Scientist: The target is an antibiotic biosynthesis monooxygenase from Hyphomonadaceae: MFTVIYRWKLKTGQEEAFRGRWAEATRMIRSRCGSYGSSLFYEADNIWCAIACWPSSEARDDCTREDPVPEKVWEKMRACVEERLPARELTLDTYLWSGEIRENPEASR

The starting design is a 71-residue minibinder: NEAELLRNAIADMEKNLAELEQIAENRAKGIPPSPKSEFASFTAKRTENSIRSLRRRIKLYRRMLARAEAQ

Modelled complex:
Amino acid sequence: MFTVIYRWKLKTGQEEAFRGRWAEATRMIRSRCGSYGSSLFYEADNIWCAIACWPSSEARDDCTREDPVPEKVWEKMRACVEERLPARELTLDTYLWSGEIRENPEASR
Amino acid sequence: NEAELLRNAIADMEKNLAELEQIAENRAKGIPPSPKSEFASFTAKRTENSIRSLRRRIKLYRRMLARAEAQ
């Protein structure tokens, strides 16, 4: 499993708009490119973090080349961002979760 | 459980593939796509490219699923 961690500092007052555009892009990526999905987190100081999971880095790269998300969605999402922080790419080493993953994080609108 | 994640990802892509295939079939008969479809604005070329891409990706994912289930 391949994971990408994204981080953004948002403009004050743009959090709801960002959340909406992020969710729209994420749903398209999942349904059109087969990502495992993503969760959005609040970190601190209006820094928001997303964790996106893929079966492999190749699957993510293939989706990036296709780019199924309309540019208008990306533009509206970027307009909410004050600063984009460096992303982190991770390969799963060990998986020690209890039971099954709950459905609600995966079903984020 | 990676097998479950792969099954869910395949199911999502298969739903979109079926809708795009129906749109392509209907277009050949002169029937426009439903205005409620998220693919209603797709050109014939983009529809064909999306079908080809989804078919390829589903095939790759089914191979990954077979490996995950063989554990």
């Amino acid at each position: 499993m391949f994971t990408v961690i994204y981080r953004w500092k948002l403009k004050t007052g743009q959090e709801e708009a960002f959340r909406g555009r992020w969710a729209e892009a994420t749903r398209m990526i999942r349904s059109r490119c087969g990502s495992y999905g993503s969760s959005l987190f609040y970190e601190a100081d209006n820094i928001w973090c997303a964790i996106a999971c893929w079966p492999s880095s190749e699957a993510r790269d293939d989706c990036t080349r296709e780019d199924p998300v309309p540019e208008k969605v990306w533009e509206k999402m970027r307009a909410c961002v004050e600063e984009r922080l460096p992303a982190r790419e991770l390969t799963l080493d060990t998986y020690l979760w209890s039971g099954e993953i709950r459905e609600n994080p995966e079903a984020s609108r | 459980n990676e097998a479950e994640l792969l099954r869910n990802a395949i199911a999502d892509m298969e739903k979109n593939l079926a809708e795009l295939e129906q749109i392509a079939e209907n277009r050949a008969k002169g029937i426009p796509p439903s205005p409620k479809s998220e693919f209603a604005s797709f050109t014939a070329k983009r529809t064909e490219n999306s079908i080809r891409s989804l078919r390829r990706r589903i095939k790759l994912y089914r191979r990954m699923l077979a490996r995950a289930e063989a554990q």

Where do they meet?

Colleague: The structures are all predicted, and each change's effect is inferred from computation, with nothing measured. The binder's first helix lies along target residues R30 to Y36, with its L5 and L6 against target Y36 and its A9 and M13 over target G34. Its connecting loop meets target R32. Its second helix covers target P55 and offers arginines to the target's acidic D62 and E66.

Scientist: What does the first step, D12Y/S53N, do with a change in each helix?

Colleague: Computed binding goes up. Binder D12 forms a salt bridge with target R30 and touches target S31, whereas the tyrosine rests against R30. Position 53 hydrogen-bonds to target E66 as either serine or asparagine. An aromatic ring can suit an arginine's broad surface, but either change could be responsible. Both enter the baseline.

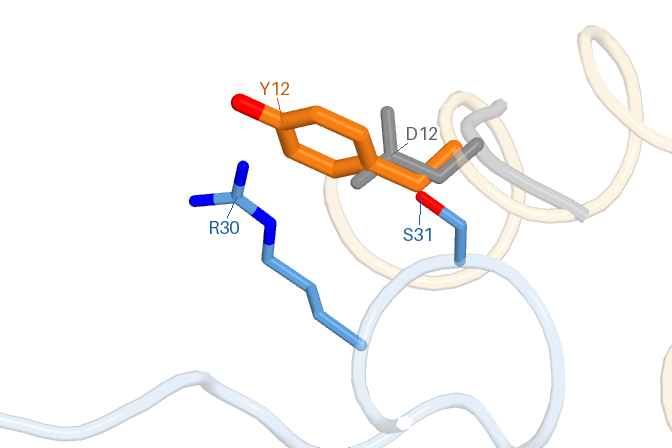
D12Y beside target R30 and S31, with the old side chain gray, the new one orange and target residues blue. Each close-up shows one of several predicted models, with close polar atoms joined by dashes; the description keeps to bonds found in a majority of the models.

Scientist: What about N49Y, in the second helix?

Colleague: It raises computed binding. The asparagine has no lasting contact with the target, while tyrosine reaches target E66 and lies against it. The larger side chain probably extends the interface, and it joins the baseline.

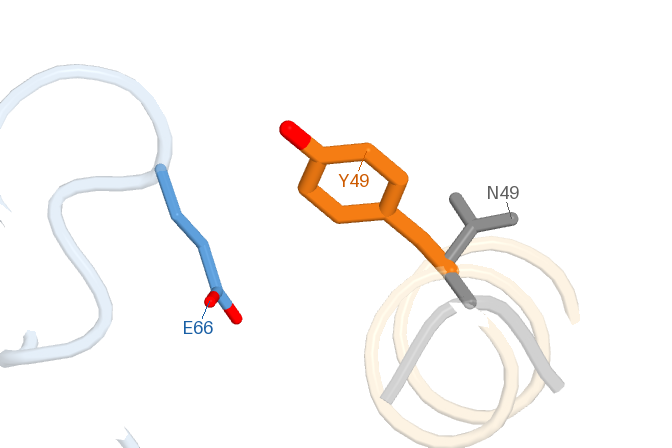
N49Y with target E66.

Scientist: And R57Q/M64L, farther along that helix?

Colleague: Computed binding goes down. Binder R57 forms salt bridges with target D62 and E66 and hydrogen-bonds to the backbone of target R32. Glutamine hydrogen-bonds to D62 and the backbone of target A59, but cannot pair charges. Leucine at 64 touches target P55, as methionine does. The lost salt bridges are a plausible cause, though this step cannot separate the changes. Neither is kept.

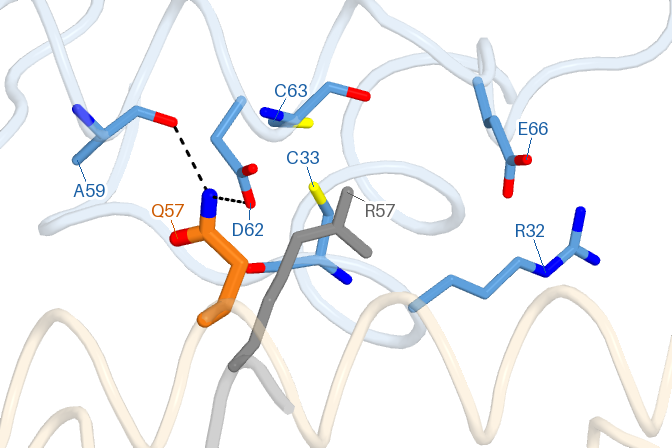
R57Q among target R32, C33, A59, D62 and E66.

Scientist: How does A28K, in the first helix, fare?

Colleague: Computed binding is about the same. Neither alanine nor lysine makes a persistent contact with the target, so the added charge presumably has no partner. The baseline keeps alanine.

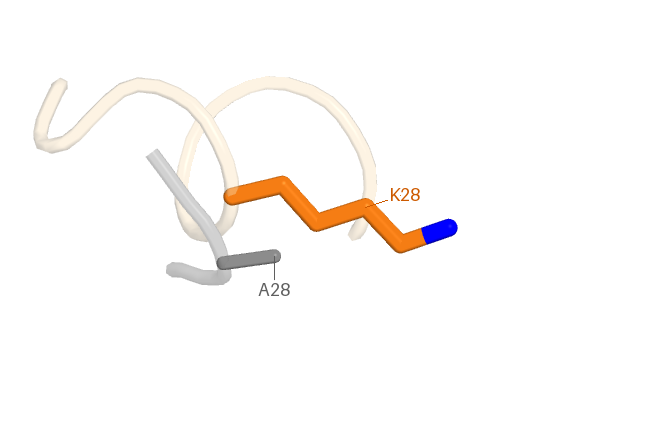
A28K, with no target residue near enough to draw.

Scientist: Suppose the lysine goes earlier in that helix, as N8K?

Colleague: Computed binding falls sharply. The asparagine has no regular partner, and lysine gains a salt bridge with target E103. Elsewhere, however, binder N53 and R57 lose their hold on target E66, although binder Y49 gains a hydrogen bond to it. That rearrangement may outweigh the new charge pair. N8 stays.

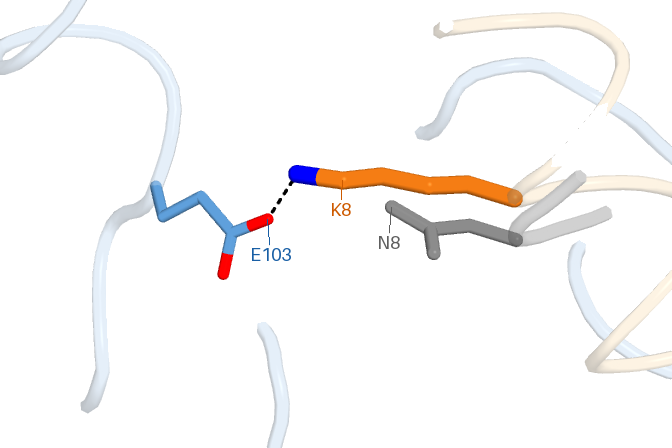
N8K with target E103.

Scientist: What happens with R46H, in the second helix?

Colleague: Computed binding goes down a long way. Binder R46 sits near the like charge of target R32, but also hydrogen-bonds to the backbone of target P68. Histidine only grazes P68, and binder N53 and R57 again lose contacts with target E66. Arginine's reach may help seat this helix despite the repulsion, and it remains.

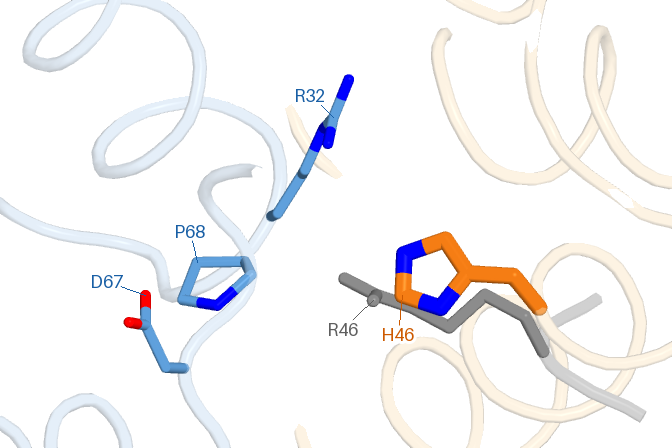
R46H near target R32, D67 and P68.

Scientist: And L6A, near the start of the first helix?

Colleague: There is a large drop in computed binding. Alanine still touches target Y36, but binder A9 loses target G34, binder L54 loses target R32, and binder Y61 loses its hydrogen bond to the backbone of target C33. Leucine's bulk seems to position the wider interface, so the baseline retains it.

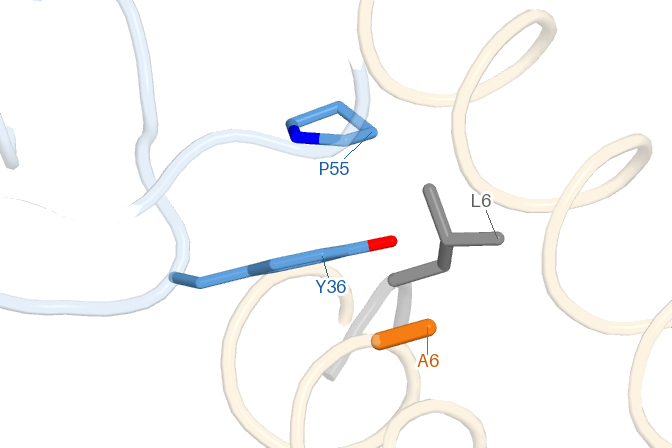
L6A with target Y36 and P55.

Scientist: What does M13R do in the middle of that helix?

Colleague: Computed binding plunges. Methionine lies over target G34, where the absence of a side chain allows a close approach to the backbone. The arginine variant has no reliably predicted placement, so its contacts are unknown. A charged group may be hard to fit into so snug a spot. The change is dropped.

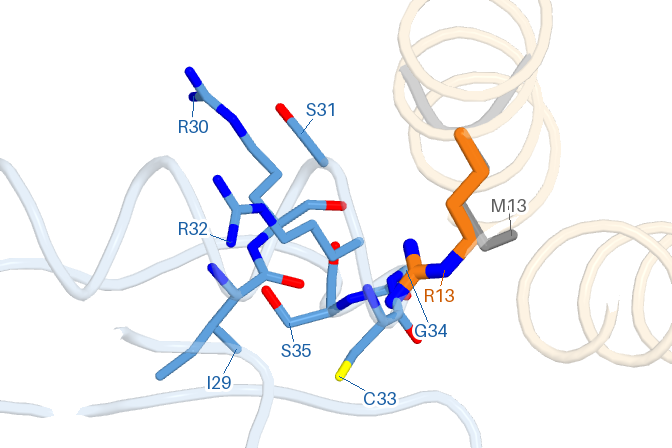
M13R laid onto the earlier design's pose, with target I29 through S35.

Scientist: And a hydrophobic replacement, M13I?

Colleague: Computed binding again goes far down, and the pose is again too uncertain to interpret. Charge alone therefore cannot explain both results. The surface at target G34 may need a side chain that is at once nonpolar, unbranched and flexible. M13 stays.

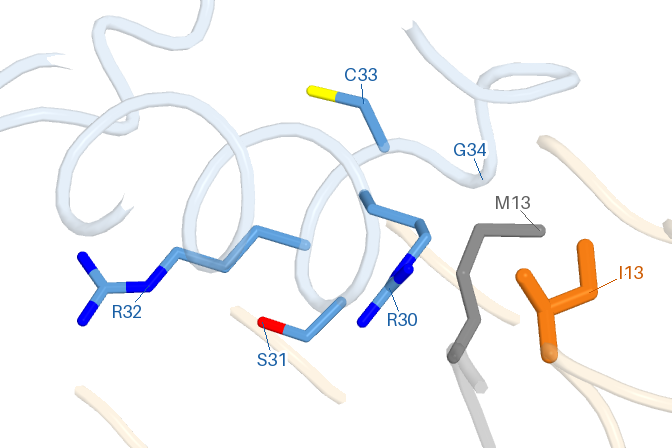
M13I with target R30 through G34.

Scientist: One turn along, what comes of N16S?

Colleague: Computed binding rises. In the baseline, the asparagine simply rests against target S31. Serine hydrogen-bonds to both its side chain and its backbone, and binder Y12 now touches it too, though binder N53 loses its hydrogen bond to target E66. A short hydroxyl side chain seems to fit this close approach. The baseline now carries D12Y/N16S/N49Y/S53N.

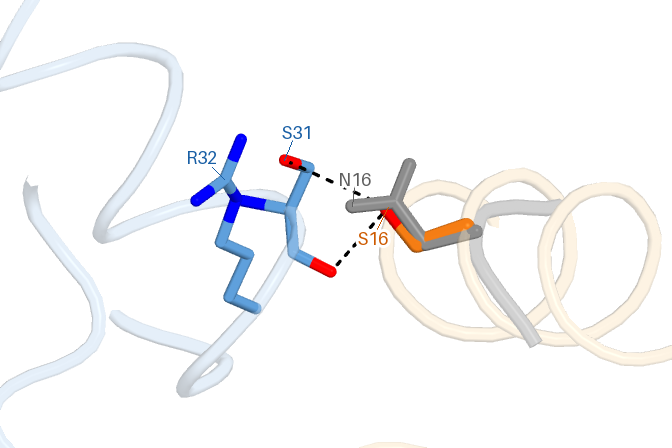
N16S beside target S31 and R32.

Scientist: Back in the second helix, how does R57N compare?

Colleague: It lowers computed binding. Asparagine hydrogen-bonds to target E66, but gives up arginine's salt bridges and its contacts with target R32 and C33. A short, neutral side chain probably cannot span these parts of the site. R57 is retained.

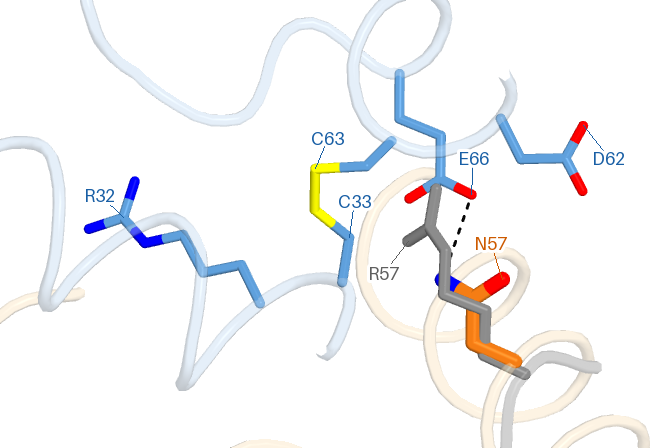
R57N among target R32, C33, D62 and E66.

Scientist: What about N53R, a turn earlier?

Colleague: Computed binding goes down. Like asparagine, arginine lies against target E66, and it adds salt bridges to that residue and target D62. Meanwhile binder R56 loses its own bridge to D62. With binder R56 and R57 already serving these acids, another arginine may merely compete. The baseline keeps N53.

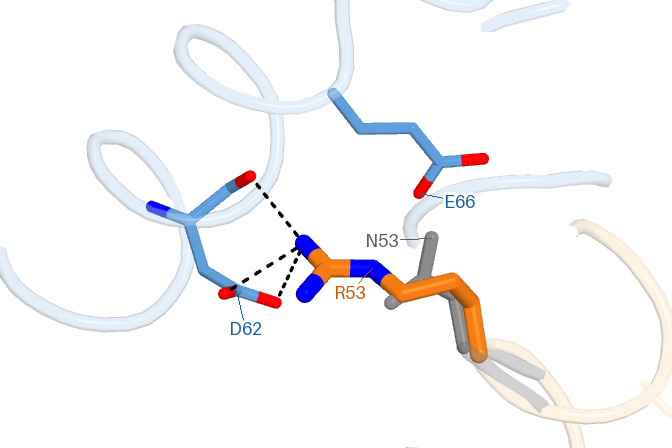
N53R with target D62 and E66.

Scientist: And E4I, early in the first helix?

Colleague: Computed binding holds roughly level. Binder E4 is near the like charge of target E103, which isoleucine only brushes. Removing that apparent repulsion brings no clear benefit, perhaps because water already screens it. The change is not adopted.

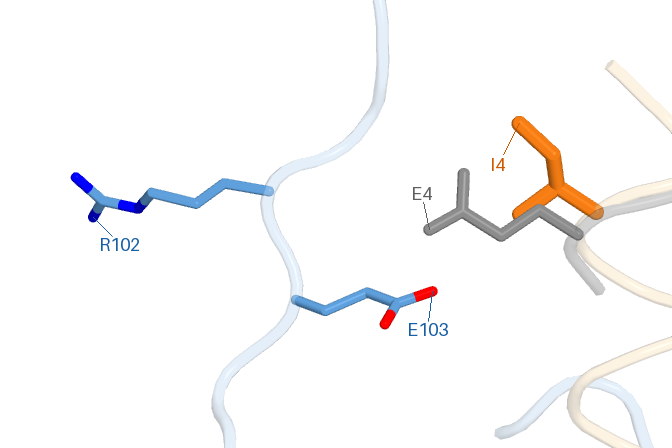
E4I near target R102 and E103.

Scientist: What does Y12D/N53L do across the two helices?

Colleague: Computed binding drops steeply. Aspartate restores the original salt bridge with target R30, at the cost of tyrosine's packing against target R30 and S31. Leucine at 53 still touches target E66, but puts a nonpolar group beside an acid. Either change could account for the loss, and neither is carried forward.

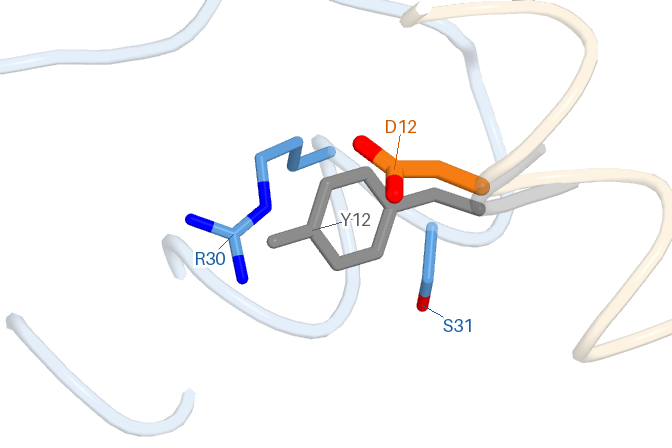
Y12D beside target R30 and S31.

Scientist: How about an aromatic residue in the second helix, R57Y?

Colleague: Computed binding declines. Tyrosine lies against target C33 and D62, but lacks arginine's salt bridges and backbone hydrogen bonding. Alongside the glutamine and asparagine variants, this suggests that neither polarity nor bulk replaces a long, positively charged side chain here. R57 stays.

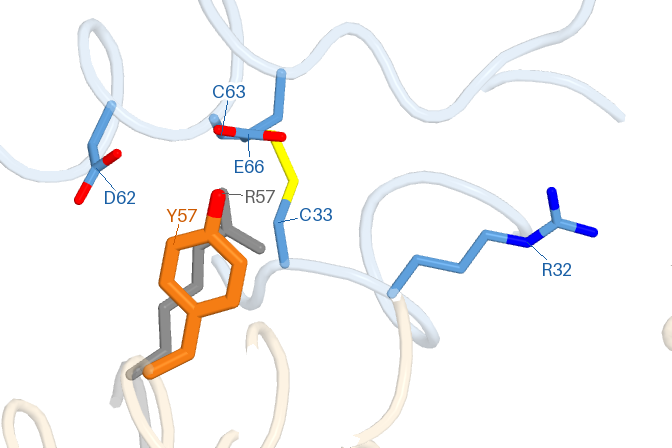
R57Y among target R32, C33, D62 and E66.

Scientist: And M64D, toward the end of that helix?

Colleague: It sends computed binding far down. Methionine covers target P55, whereas aspartate makes no sustained contact with the target. A short, charged group is probably a poor match for proline's nonpolar ring. The baseline is unchanged.

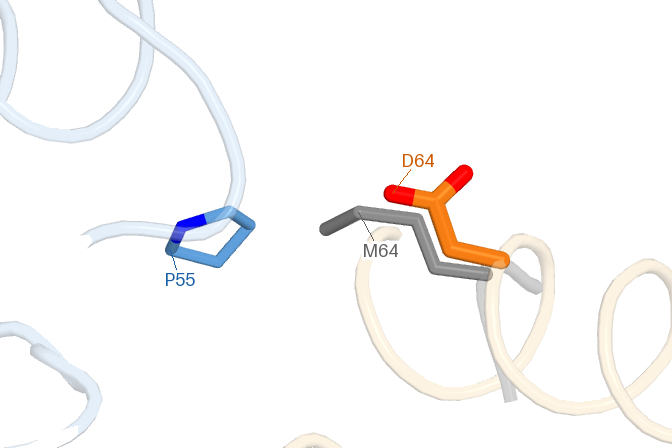
M64D with target P55.

Scientist: What follows from L5G/F42D, in the first helix and the loop?

Colleague: Computed binding hardly moves. Glycine gives up most of leucine's contact with target Y36, while aspartate forms a salt bridge with target R32, which phenylalanine only skims. Binder R46 also loses both its proximity to R32 and its hydrogen bond to target P68. Gains and losses may cancel, or both changes may matter little. Neither is kept.

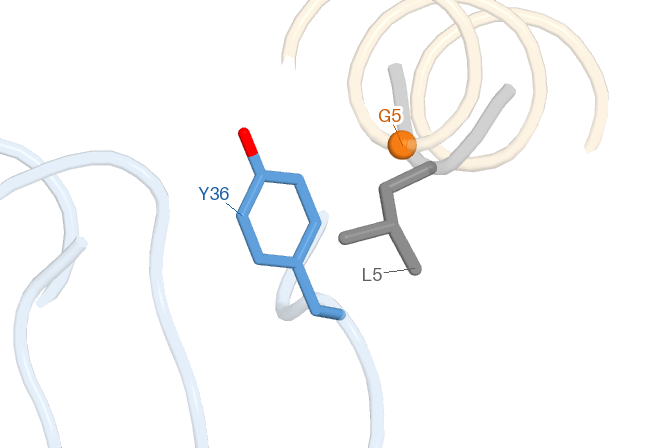
L5G with target Y36.

Scientist: What about E2Y, at the start of the first helix?

Colleague: Computed binding goes down. The glutamate hydrogen-bonds to target Y36, while tyrosine instead leans on target L92. That packing apparently does not repay the lost hydrogen bond, so E2 remains.

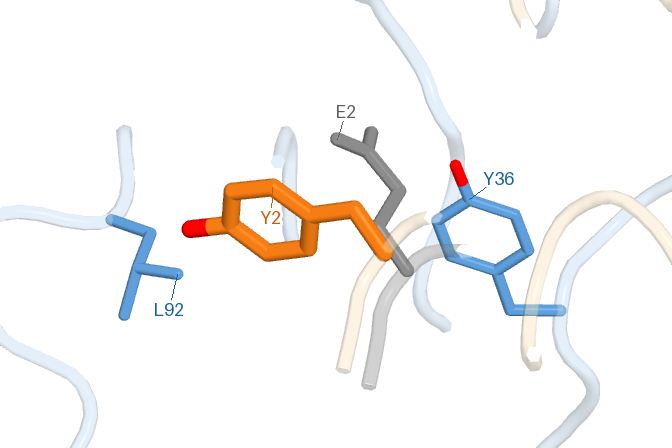
E2Y with target Y36 and L92.

Scientist: Which design comes out best overall?

Colleague: The one carrying D12Y/N16S/N49Y/S53N, whose computed binding is far above the starting design's and whose interface is predicted with confidence. Its sequence is: NEAELLRNAIAYMEKSLAELEQIAENRAKGIPPSPKSEFASFTAKRTEYSIRNLRRRIKLYRRMLARAEAQ

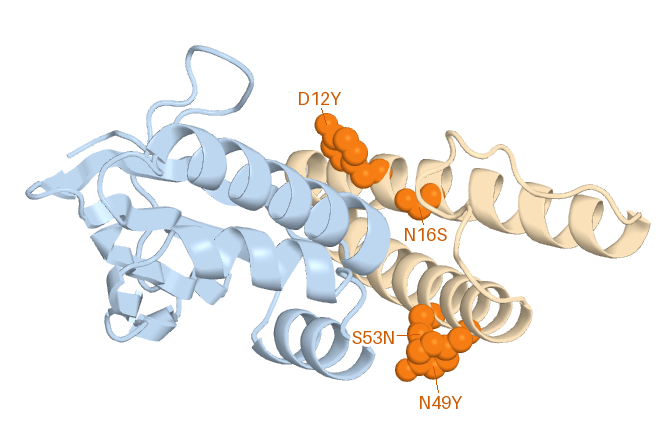
The whole final complex, with the target pale blue, the binder pale orange and side chains that differ from the start as orange spheres.

Scientist: So what does this target want from a binder?

Colleague: On the binder's first helix, the predictions favor closely fitted nonpolar side chains: leucine at 6 against target Y36, and methionine at 13 over target C33 and G34. Around them, they favor glutamate at 2 to hydrogen-bond with target Y36 and a small serine at 16 to hydrogen-bond with target S31. Tyrosine at 12, against target R30, is favored together with asparagine at 53, though their separate contributions are unknown.

On the second helix, they favor arginine at 57 to link target D62 and E66 with the backbone of target R32, arginine at 46 to reach target P68, tyrosine at 49 against target E66, and methionine at 64 over target P55. Binder Y61 also contacts target C33, G34 and P55, but no step varies it.

The predictions argue against shrinking binder L6, replacing M13 with a branched or charged residue, removing the arginine at 46 or 57, or putting an acid at 64. They also disfavor lysine at 8 and arginine at 53, where a new salt bridge comes with the loss of an existing one.